Client: The target is an Aeromonas RelE/ParE family toxin from a type II toxin-antitoxin system: MSNLKIETANNQVVKCLRDLPEWVGQQFMVELESIASGHQPSMEIEHLTSVGKGVIELKINGRPAYRCVYTTKIEGKIVILHAFKKTKNGPDVHNCDVAKQRLKNL

The starting design is a 65-residue minibinder: MISRREFLRRLARRYGLPRSVERALLRYFRRRGVRPEEFASIEPSFSRDMTSSEVVRAALEVLRR

Co-folded model of the target and the binder:
């Protein structure tokens, strides 16, 4: 069984990942590689049903906290939609809208 | 024969990996089932002049096998 291919939705997602502290981006990439090989997420997750079916948010908790949003909508792939530093408690409408727009453009 | 934890501890010390990244790799090594017997075959993937980013990439390529 082949591993899923990890892609970013567009070049803006690449920038989002680069804007994270290096160790944060590395943790997300290690996790996504594990998931792509068929393992369940080891990080805390949230299913972002308001963004779309099959959209999952990975969480690195702390102060500051970080998030990485991906989808399995495209067969054989994990597509990263967004990555960001959590700046507010509670719902993050802006970042969900960003992820939703990128999901629509797949 | 050293444990997965000790192998990754040594790798992290040698290349300056943060503890959070070391722990993430350890979790993946454990889930992938990398056995201590495999460390001798894995070690050539890590050359002496790698950056921490290159080390993480090399480790992930090993885990894909």
């Amino acid at each position: 069984m082949s591993n899923l291919k990890i892609e970013t939705a567009n070049n803006q997602v690449v920038k989002c990942l680069r804007d994270l502290p290096e160790w944060v981006g590395q943790q997300f990439m290690v996790e996504l590689e594990s998931i792509a090989s068929g393992h369940q997420p080891s990080m805390e997750i949230e299913h972002l049903t308001s963004v779309g079916k099959g959209v999952i948010e990975l969480k690195i908790n702390g102060r500051p906290a970080y998030r990485c949003v991906y989808t399995t909508k495209i067969e054989g792939k994990i597509v990263i939609l967004h990555a960001f530093k959590k700046t507010k408690n509670g719902p993050d409408v802006h970042n969900c809208d960003v992820a939703k727009q990128r999901l629509k453009n797949l | 024969m050293i444990s997965r934890r000790e192998f990754l501890r040594r790798l992290a010390r040698r290349y300056g990996l943060p503890r959070s990244v070391e722990r993430a790799l350890l979790r993946y090594f454990r889930r992938r089932g990398v056995r201590p017997e495999e460390f001798a075959s894995i070690e050539p993937s890590f050359s002496r002049d790698m950056t921490s980013s290159e080390v993480v990439r090399a480790a992930l390529e090993v885990l894909r096998r």

Where do they meet?

Consultant: Binder helices 2 and 4 lie against a helical stretch of the target bearing Trp23, Gln26, Gln27, Val30 and Glu33, and reach the loop around its His39. Every structure and outcome here comes from computation, with nothing measured in a lab.

Client: Is tyrosine in place of Ala24 bad news for binding?

Consultant: Yes, predicted binding suffers badly. Ala24, on helix 2, rests against target Val30, and with tyrosine no reliable complex emerges. The ring probably lacks room.

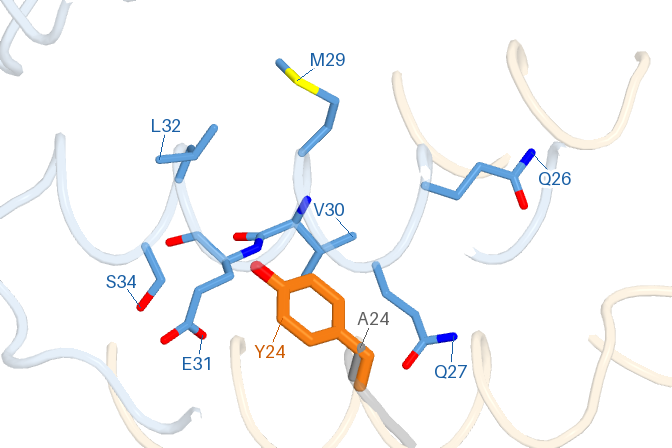
Tyrosine in place of Ala24, overlaid on the earlier pose near target Gln27 and Val30, with the old side chain gray, the new orange and target residues blue. Here and below, any dashes link polar atoms that lie close in one sampled model; the discussion ignores those that don't recur across predictions.

Client: Can glutamate in place of Arg27, with tryptophan in place of Arg32, out-bind the running best?

Consultant: No, it is predicted to fall far short. On helix 2, Arg27 meets target Ser42 and Arg32 grazes target His39. The variant has no dependable placement, and either substitution could be responsible.

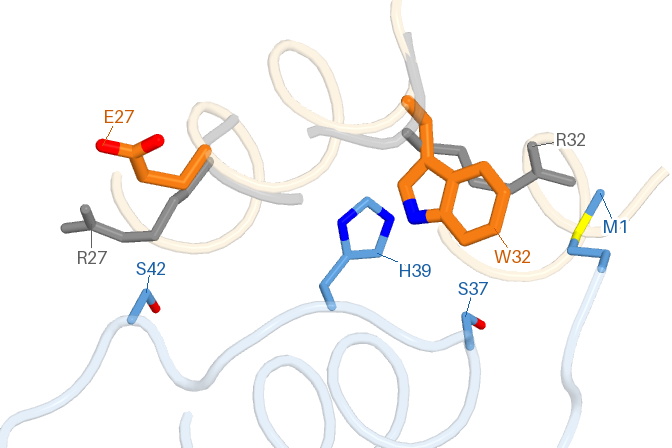
Glutamate in place of Arg27 and tryptophan in place of Arg32, near target Ser37, His39 and Ser42.

Client: With isoleucine in place of Leu60, how well does it bind?

Consultant: Less well, the predictions say. Either side chain reaches from helix 4 to target Val30 and Glu33, but binder Tyr28 loses its hydrogen bond to that glutamate's backbone. Isoleucine branches nearer the main chain, which may shift the fit.

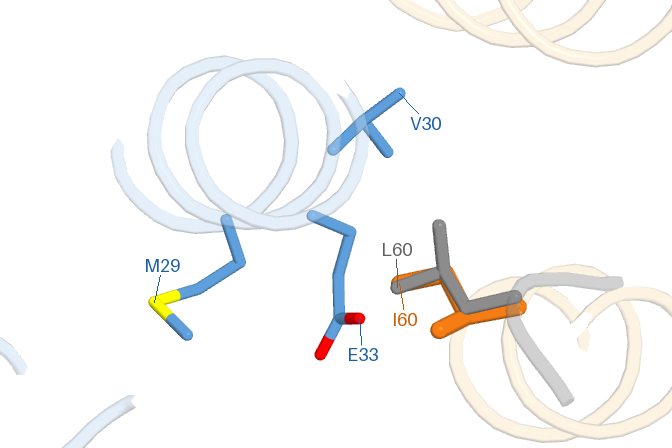
Isoleucine in place of Leu60, near target Met29, Val30 and Glu33.

Client: Should glutamate in place of Leu25 keep, gain or lose binding?

Consultant: It is expected to lose a great deal. Leu25, on helix 2, covers target Val30, and the variant finds no convincing fit. Burying a charge against a hydrophobic side chain is probably too costly.

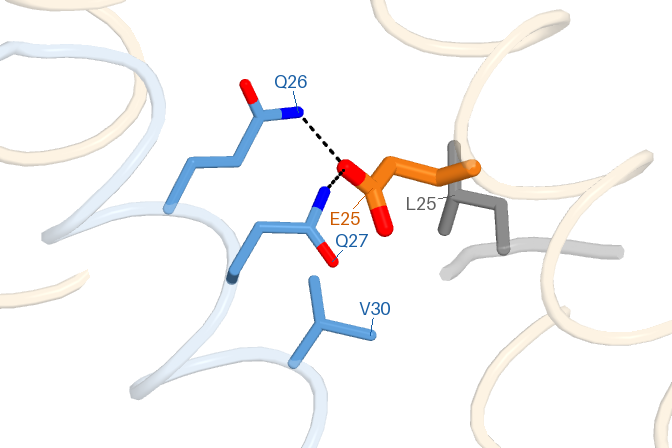
Glutamate in place of Leu25, near target Gln26, Gln27 and Val30.

Client: Take isoleucine in place of Leu25, serine in place of Arg27, phenylalanine in place of Tyr28 and histidine in place of Leu60: tighter, looser or the same?

Consultant: Much looser, as modelled, with no trustworthy arrangement. Leu25, Tyr28 and Leu60 all touch target Val30, so that cluster may be disrupted, though no single substitution can be blamed. The starting design remains the running best.

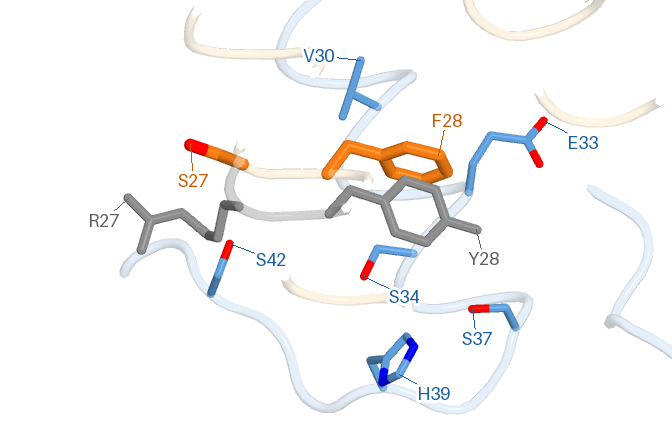
Phenylalanine in place of Tyr28 and serine in place of Arg27, overlaid on the earlier pose near target Val30, Glu33 and Ser42.

Client: Is phenylalanine in place of Tyr28, with aspartate in place of Ser53, bad news?

Consultant: No, predicted binding rises, and both carry forward. Phenylalanine gives up tyrosine's hydrogen bonds to target Ser37 and the Glu33 backbone, but lies against the target's Val30, Glu33, Ser34, Ser37 and His39. On helix 4, Asp53 sits closer to target Glu22 than serine does, despite their like charges, while binder Ser52 gains a hydrogen bond to target Gln26. Either substitution might supply the gain.

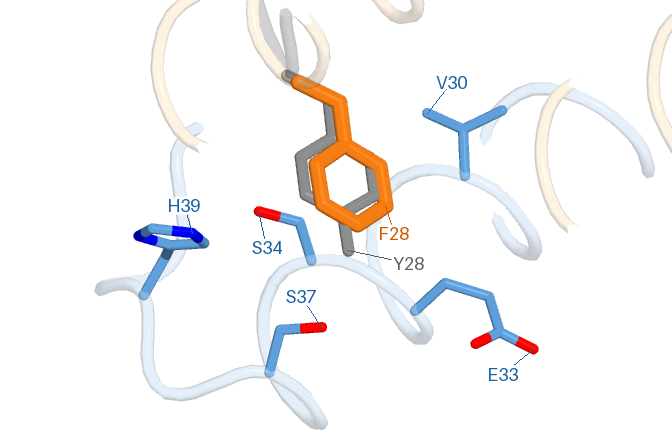
Phenylalanine in place of Tyr28, near target Val30, Glu33, Ser34, Ser37 and His39.

Client: Can alanine in place of Ser20 out-bind the running best?

Consultant: Yes, it is predicted to, and it stays. This helix 2 position still touches target Gln27 but loses its hydrogen bond there. Alanine's preference for helices may outweigh that bond.

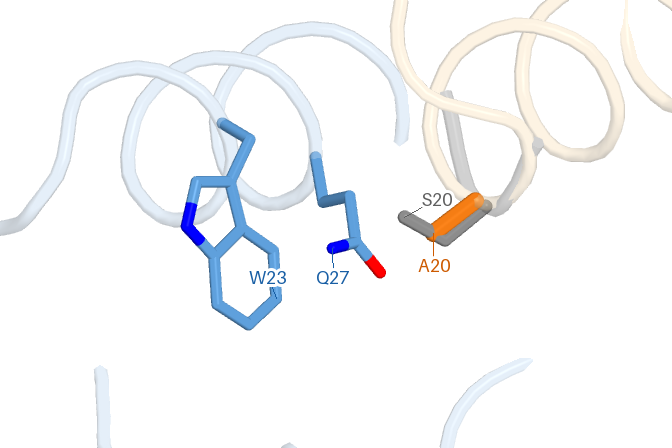
Alanine in place of Ser20, near target Trp23 and Gln27.

Client: How well does it bind with tyrosine in place of Ala20?

Consultant: Far less well, by prediction. Alanine fits against target Gln27, whereas the tyrosine variant cannot be placed reliably, suggesting that space is tight.

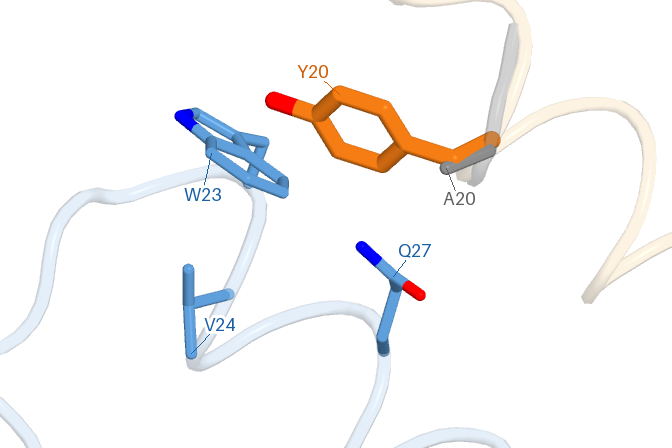
Tyrosine in place of Ala20, overlaid on the earlier pose near target Trp23, Val24 and Gln27.

Client: Is binding kept, gained or lost with isoleucine in place of Val21, alanine in place of Ser52, glutamate in place of Asp53 and leucine in place of Val62?

Consultant: A large loss is expected, with no credible complex. In the running best, Val21 touches target Trp23 and Gln26, Ser52 and Asp53 hydrogen-bond to that glutamine, and Val62 makes no lasting contact. Crowding or lost hydrogen bonds could explain it, but this step cannot separate them.

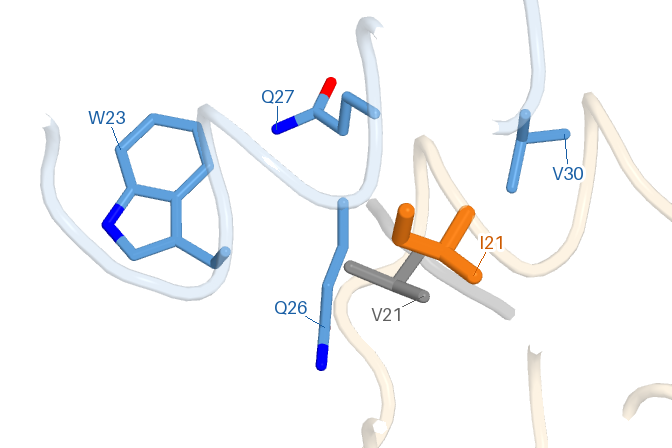
Isoleucine in place of Val21, near target Trp23 and Gln26.

Client: Your verdict on isoleucine in place of Ala59: tighter, looser or the same?

Consultant: Tighter, as computed, so it joins the running best. Neither residue holds a contact with the target from this spot on helix 4, so the contacts leave the gain unexplained.

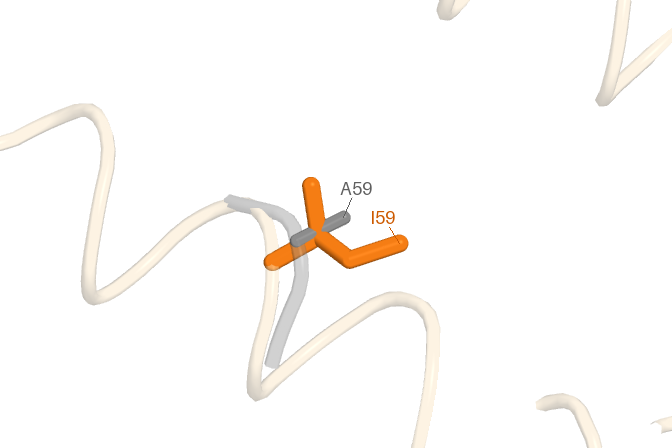
Isoleucine in place of Ala59, with no target residue close enough to draw.

Client: Frankly, does alanine in place of Pro44 hurt?

Consultant: No, predicted binding improves, and alanine is kept. The position lies on helix 3, off the interface, and binder Phe28 actually loses touch with target Ser37 and His39. Removing proline might steady the helix, but the contacts offer no explanation.

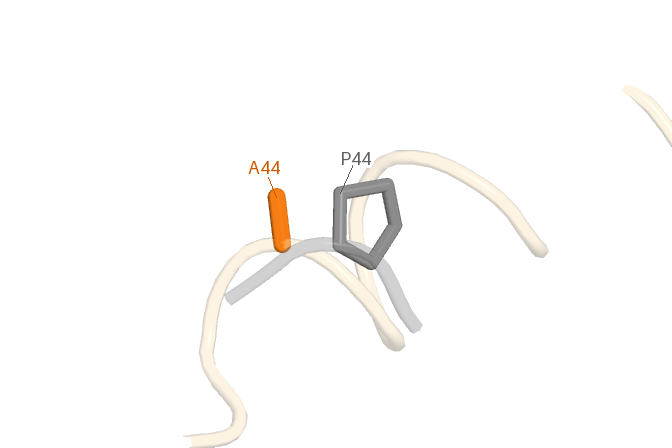
Alanine in place of Pro44, with no target residue close enough to draw.

Client: Can methionine in place of Phe28 beat the running best?

Consultant: No, its predicted binding falls far short. It touches the same target residues, Val30, Glu33 and Ser34, and binder Arg32 even gains a hydrogen bond to target Ser37. A rigid, flat ring probably covers this surface better than a flexible chain.

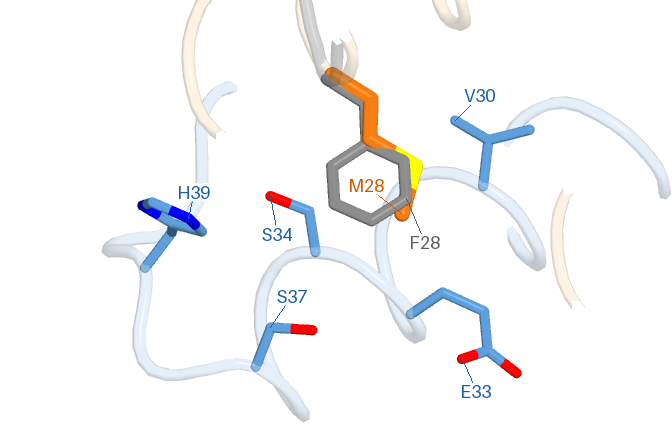
Methionine in place of Phe28, near target Val30, Glu33 and Ser34.

Client: With alanine in place of Val21, how does binding fare?

Consultant: Much worse, in the model. Valine spans target Trp23 and Gln26 from helix 2, while alanine reaches only the glutamine. Binder Phe28 also loses target Glu33. The smaller side chain probably leaves a gap.

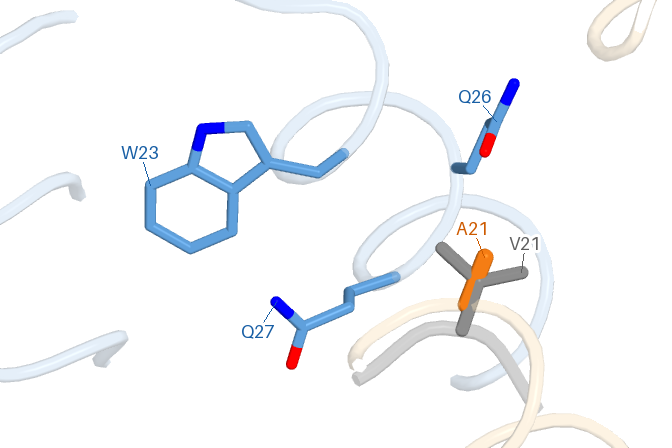
Alanine in place of Val21, near target Trp23, Gln26 and Gln27.

Client: Would tryptophan in place of Val56, with glutamine in place of Arg64, keep, gain or lose binding?

Consultant: It is expected to lose heavily, and no clear binding mode remains. On helix 4, Val56 rests against target Gln26 and Arg64 forms a salt bridge with target Glu33. Added bulk, lost charge pairing or both may be at fault.

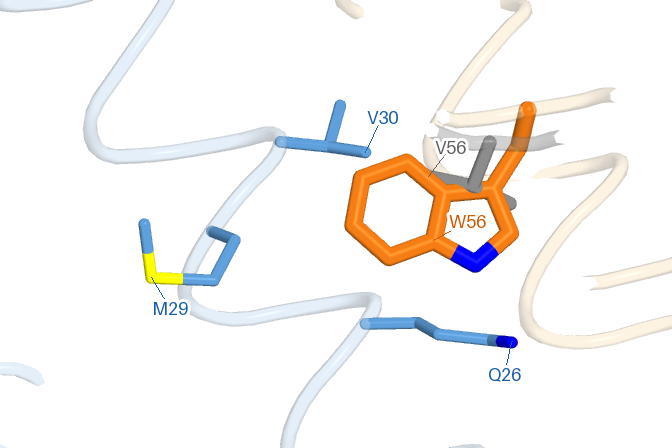
Tryptophan in place of Val56, near target Gln26, Met29 and Val30.

Client: Serine in place of Ala24: tighter, looser or the same?

Consultant: About the same, as predicted, so alanine stays. Both touch target Val30. Given the tyrosine result, small size seems to matter more here than polarity.

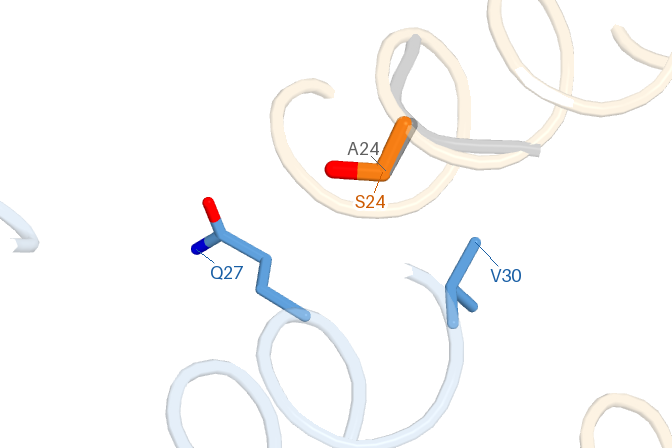
Serine in place of Ala24, near target Gln27 and Val30.

Client: Is leucine in place of Phe28 bad news?

Consultant: Yes, modelled binding suffers. Leucine keeps target Val30 and Ser34 but loses Glu33. Binder Arg31 gains hydrogen bonds to target Ser34 and His39, and binder Arg32 a salt bridge to target Glu33, yet these apparently cannot replace the ring.

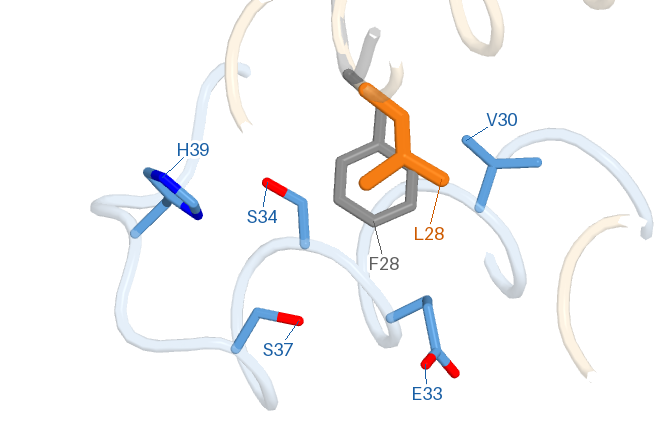
Leucine in place of Phe28, near target Val30, Glu33 and Ser34.

Client: Can tyrosine in place of Arg27, glycine in place of Arg31, threonine in place of Asp53 and isoleucine in place of Val56 out-bind the running best?

Consultant: No, they are predicted to fall far short, with no settled placement. Glycine removes the side chain that touches target His39 and hydrogen-bonds to the target's Gln40 backbone, and may loosen helix 2. The other substitutions, near target Ser42, Glu22 and Gln26, could also contribute.

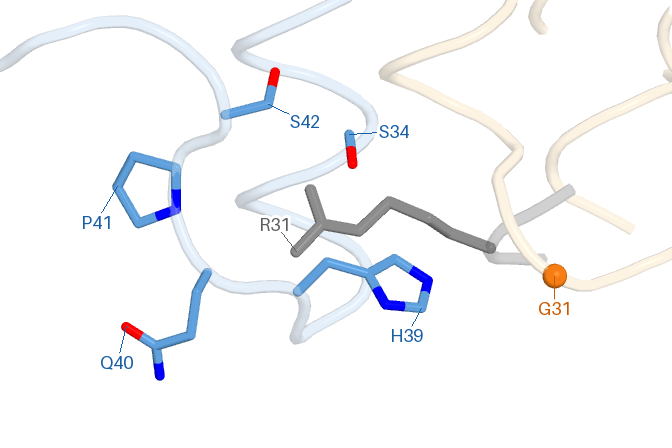
Glycine in place of Arg31, near target Ser34, His39 and Gln40.

Client: How well does it bind with alanine in place of Pro18, tyrosine in place of Phe28, lysine in place of Arg32 and glycine in place of Asp49?

Consultant: Better, by prediction, and all four are kept. Ala18, in a loop, retains proline's contact with target Trp23, and Tyr28 covers target Val30, Glu33 and Ser34 as phenylalanine does. Lys32 only brushes the target, and Gly49, in another loop, has no stable contact. With so little changing at the interface, the source of the gain is unclear.

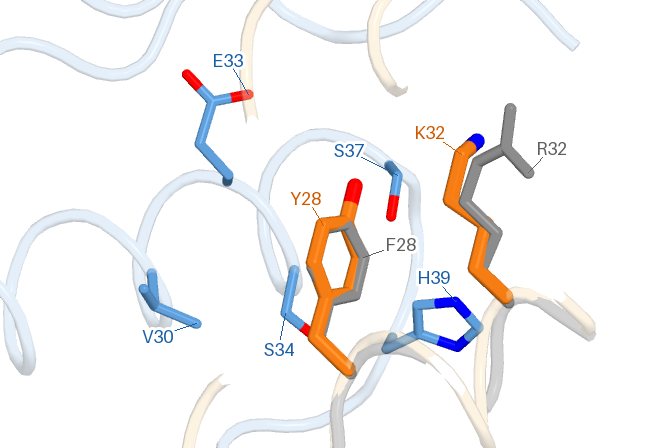
Tyrosine in place of Phe28 and lysine in place of Arg32, near target Val30, Glu33, Ser37 and His39.

Client: Which design is best overall?

Consultant: That one, predicted to bind far better than the start: MISRREFLRRLARRYGLARAVERALLRYFRRKGVRPEEFASIEASFSRGMTSDEVVRAILEVLRR

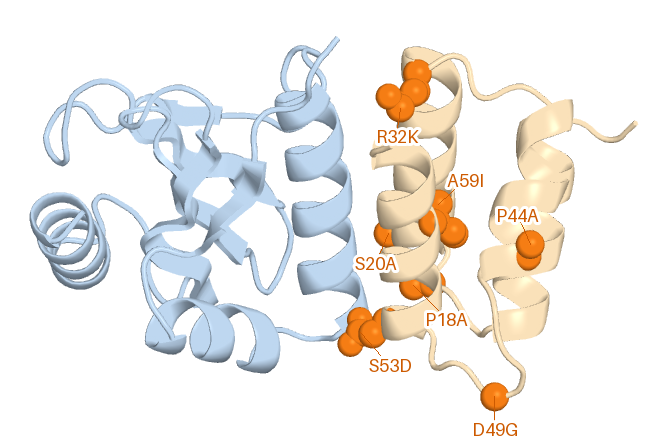
The final complex, with the target pale blue, the binder pale orange and side chains that differ from the start as orange spheres.

Client: What does this target want from a binder?

Consultant: The predictions favor hydrophobic cover for target Val30, supplied by binder Leu25, Leu60, a small residue at 24 and an aromatic ring at 28, either phenylalanine or tyrosine. They also favor valine at 21 against target Trp23 and alanine at 20 against target Gln27, plus binder Ala44 and Ile59 away from the interface.

Around that core, the best model has binder Arg31 hydrogen-bonding to target Ser34 and Gln40, binder Ser52 and Asp53 to target Gln26, and binder Arg64 pairing with target Glu33, though no step tests these singly. The predictions argue against bulk at binder positions 20 and 24, shrinking 21, a negative charge at 25, losing the ring at 28, and isoleucine at 60.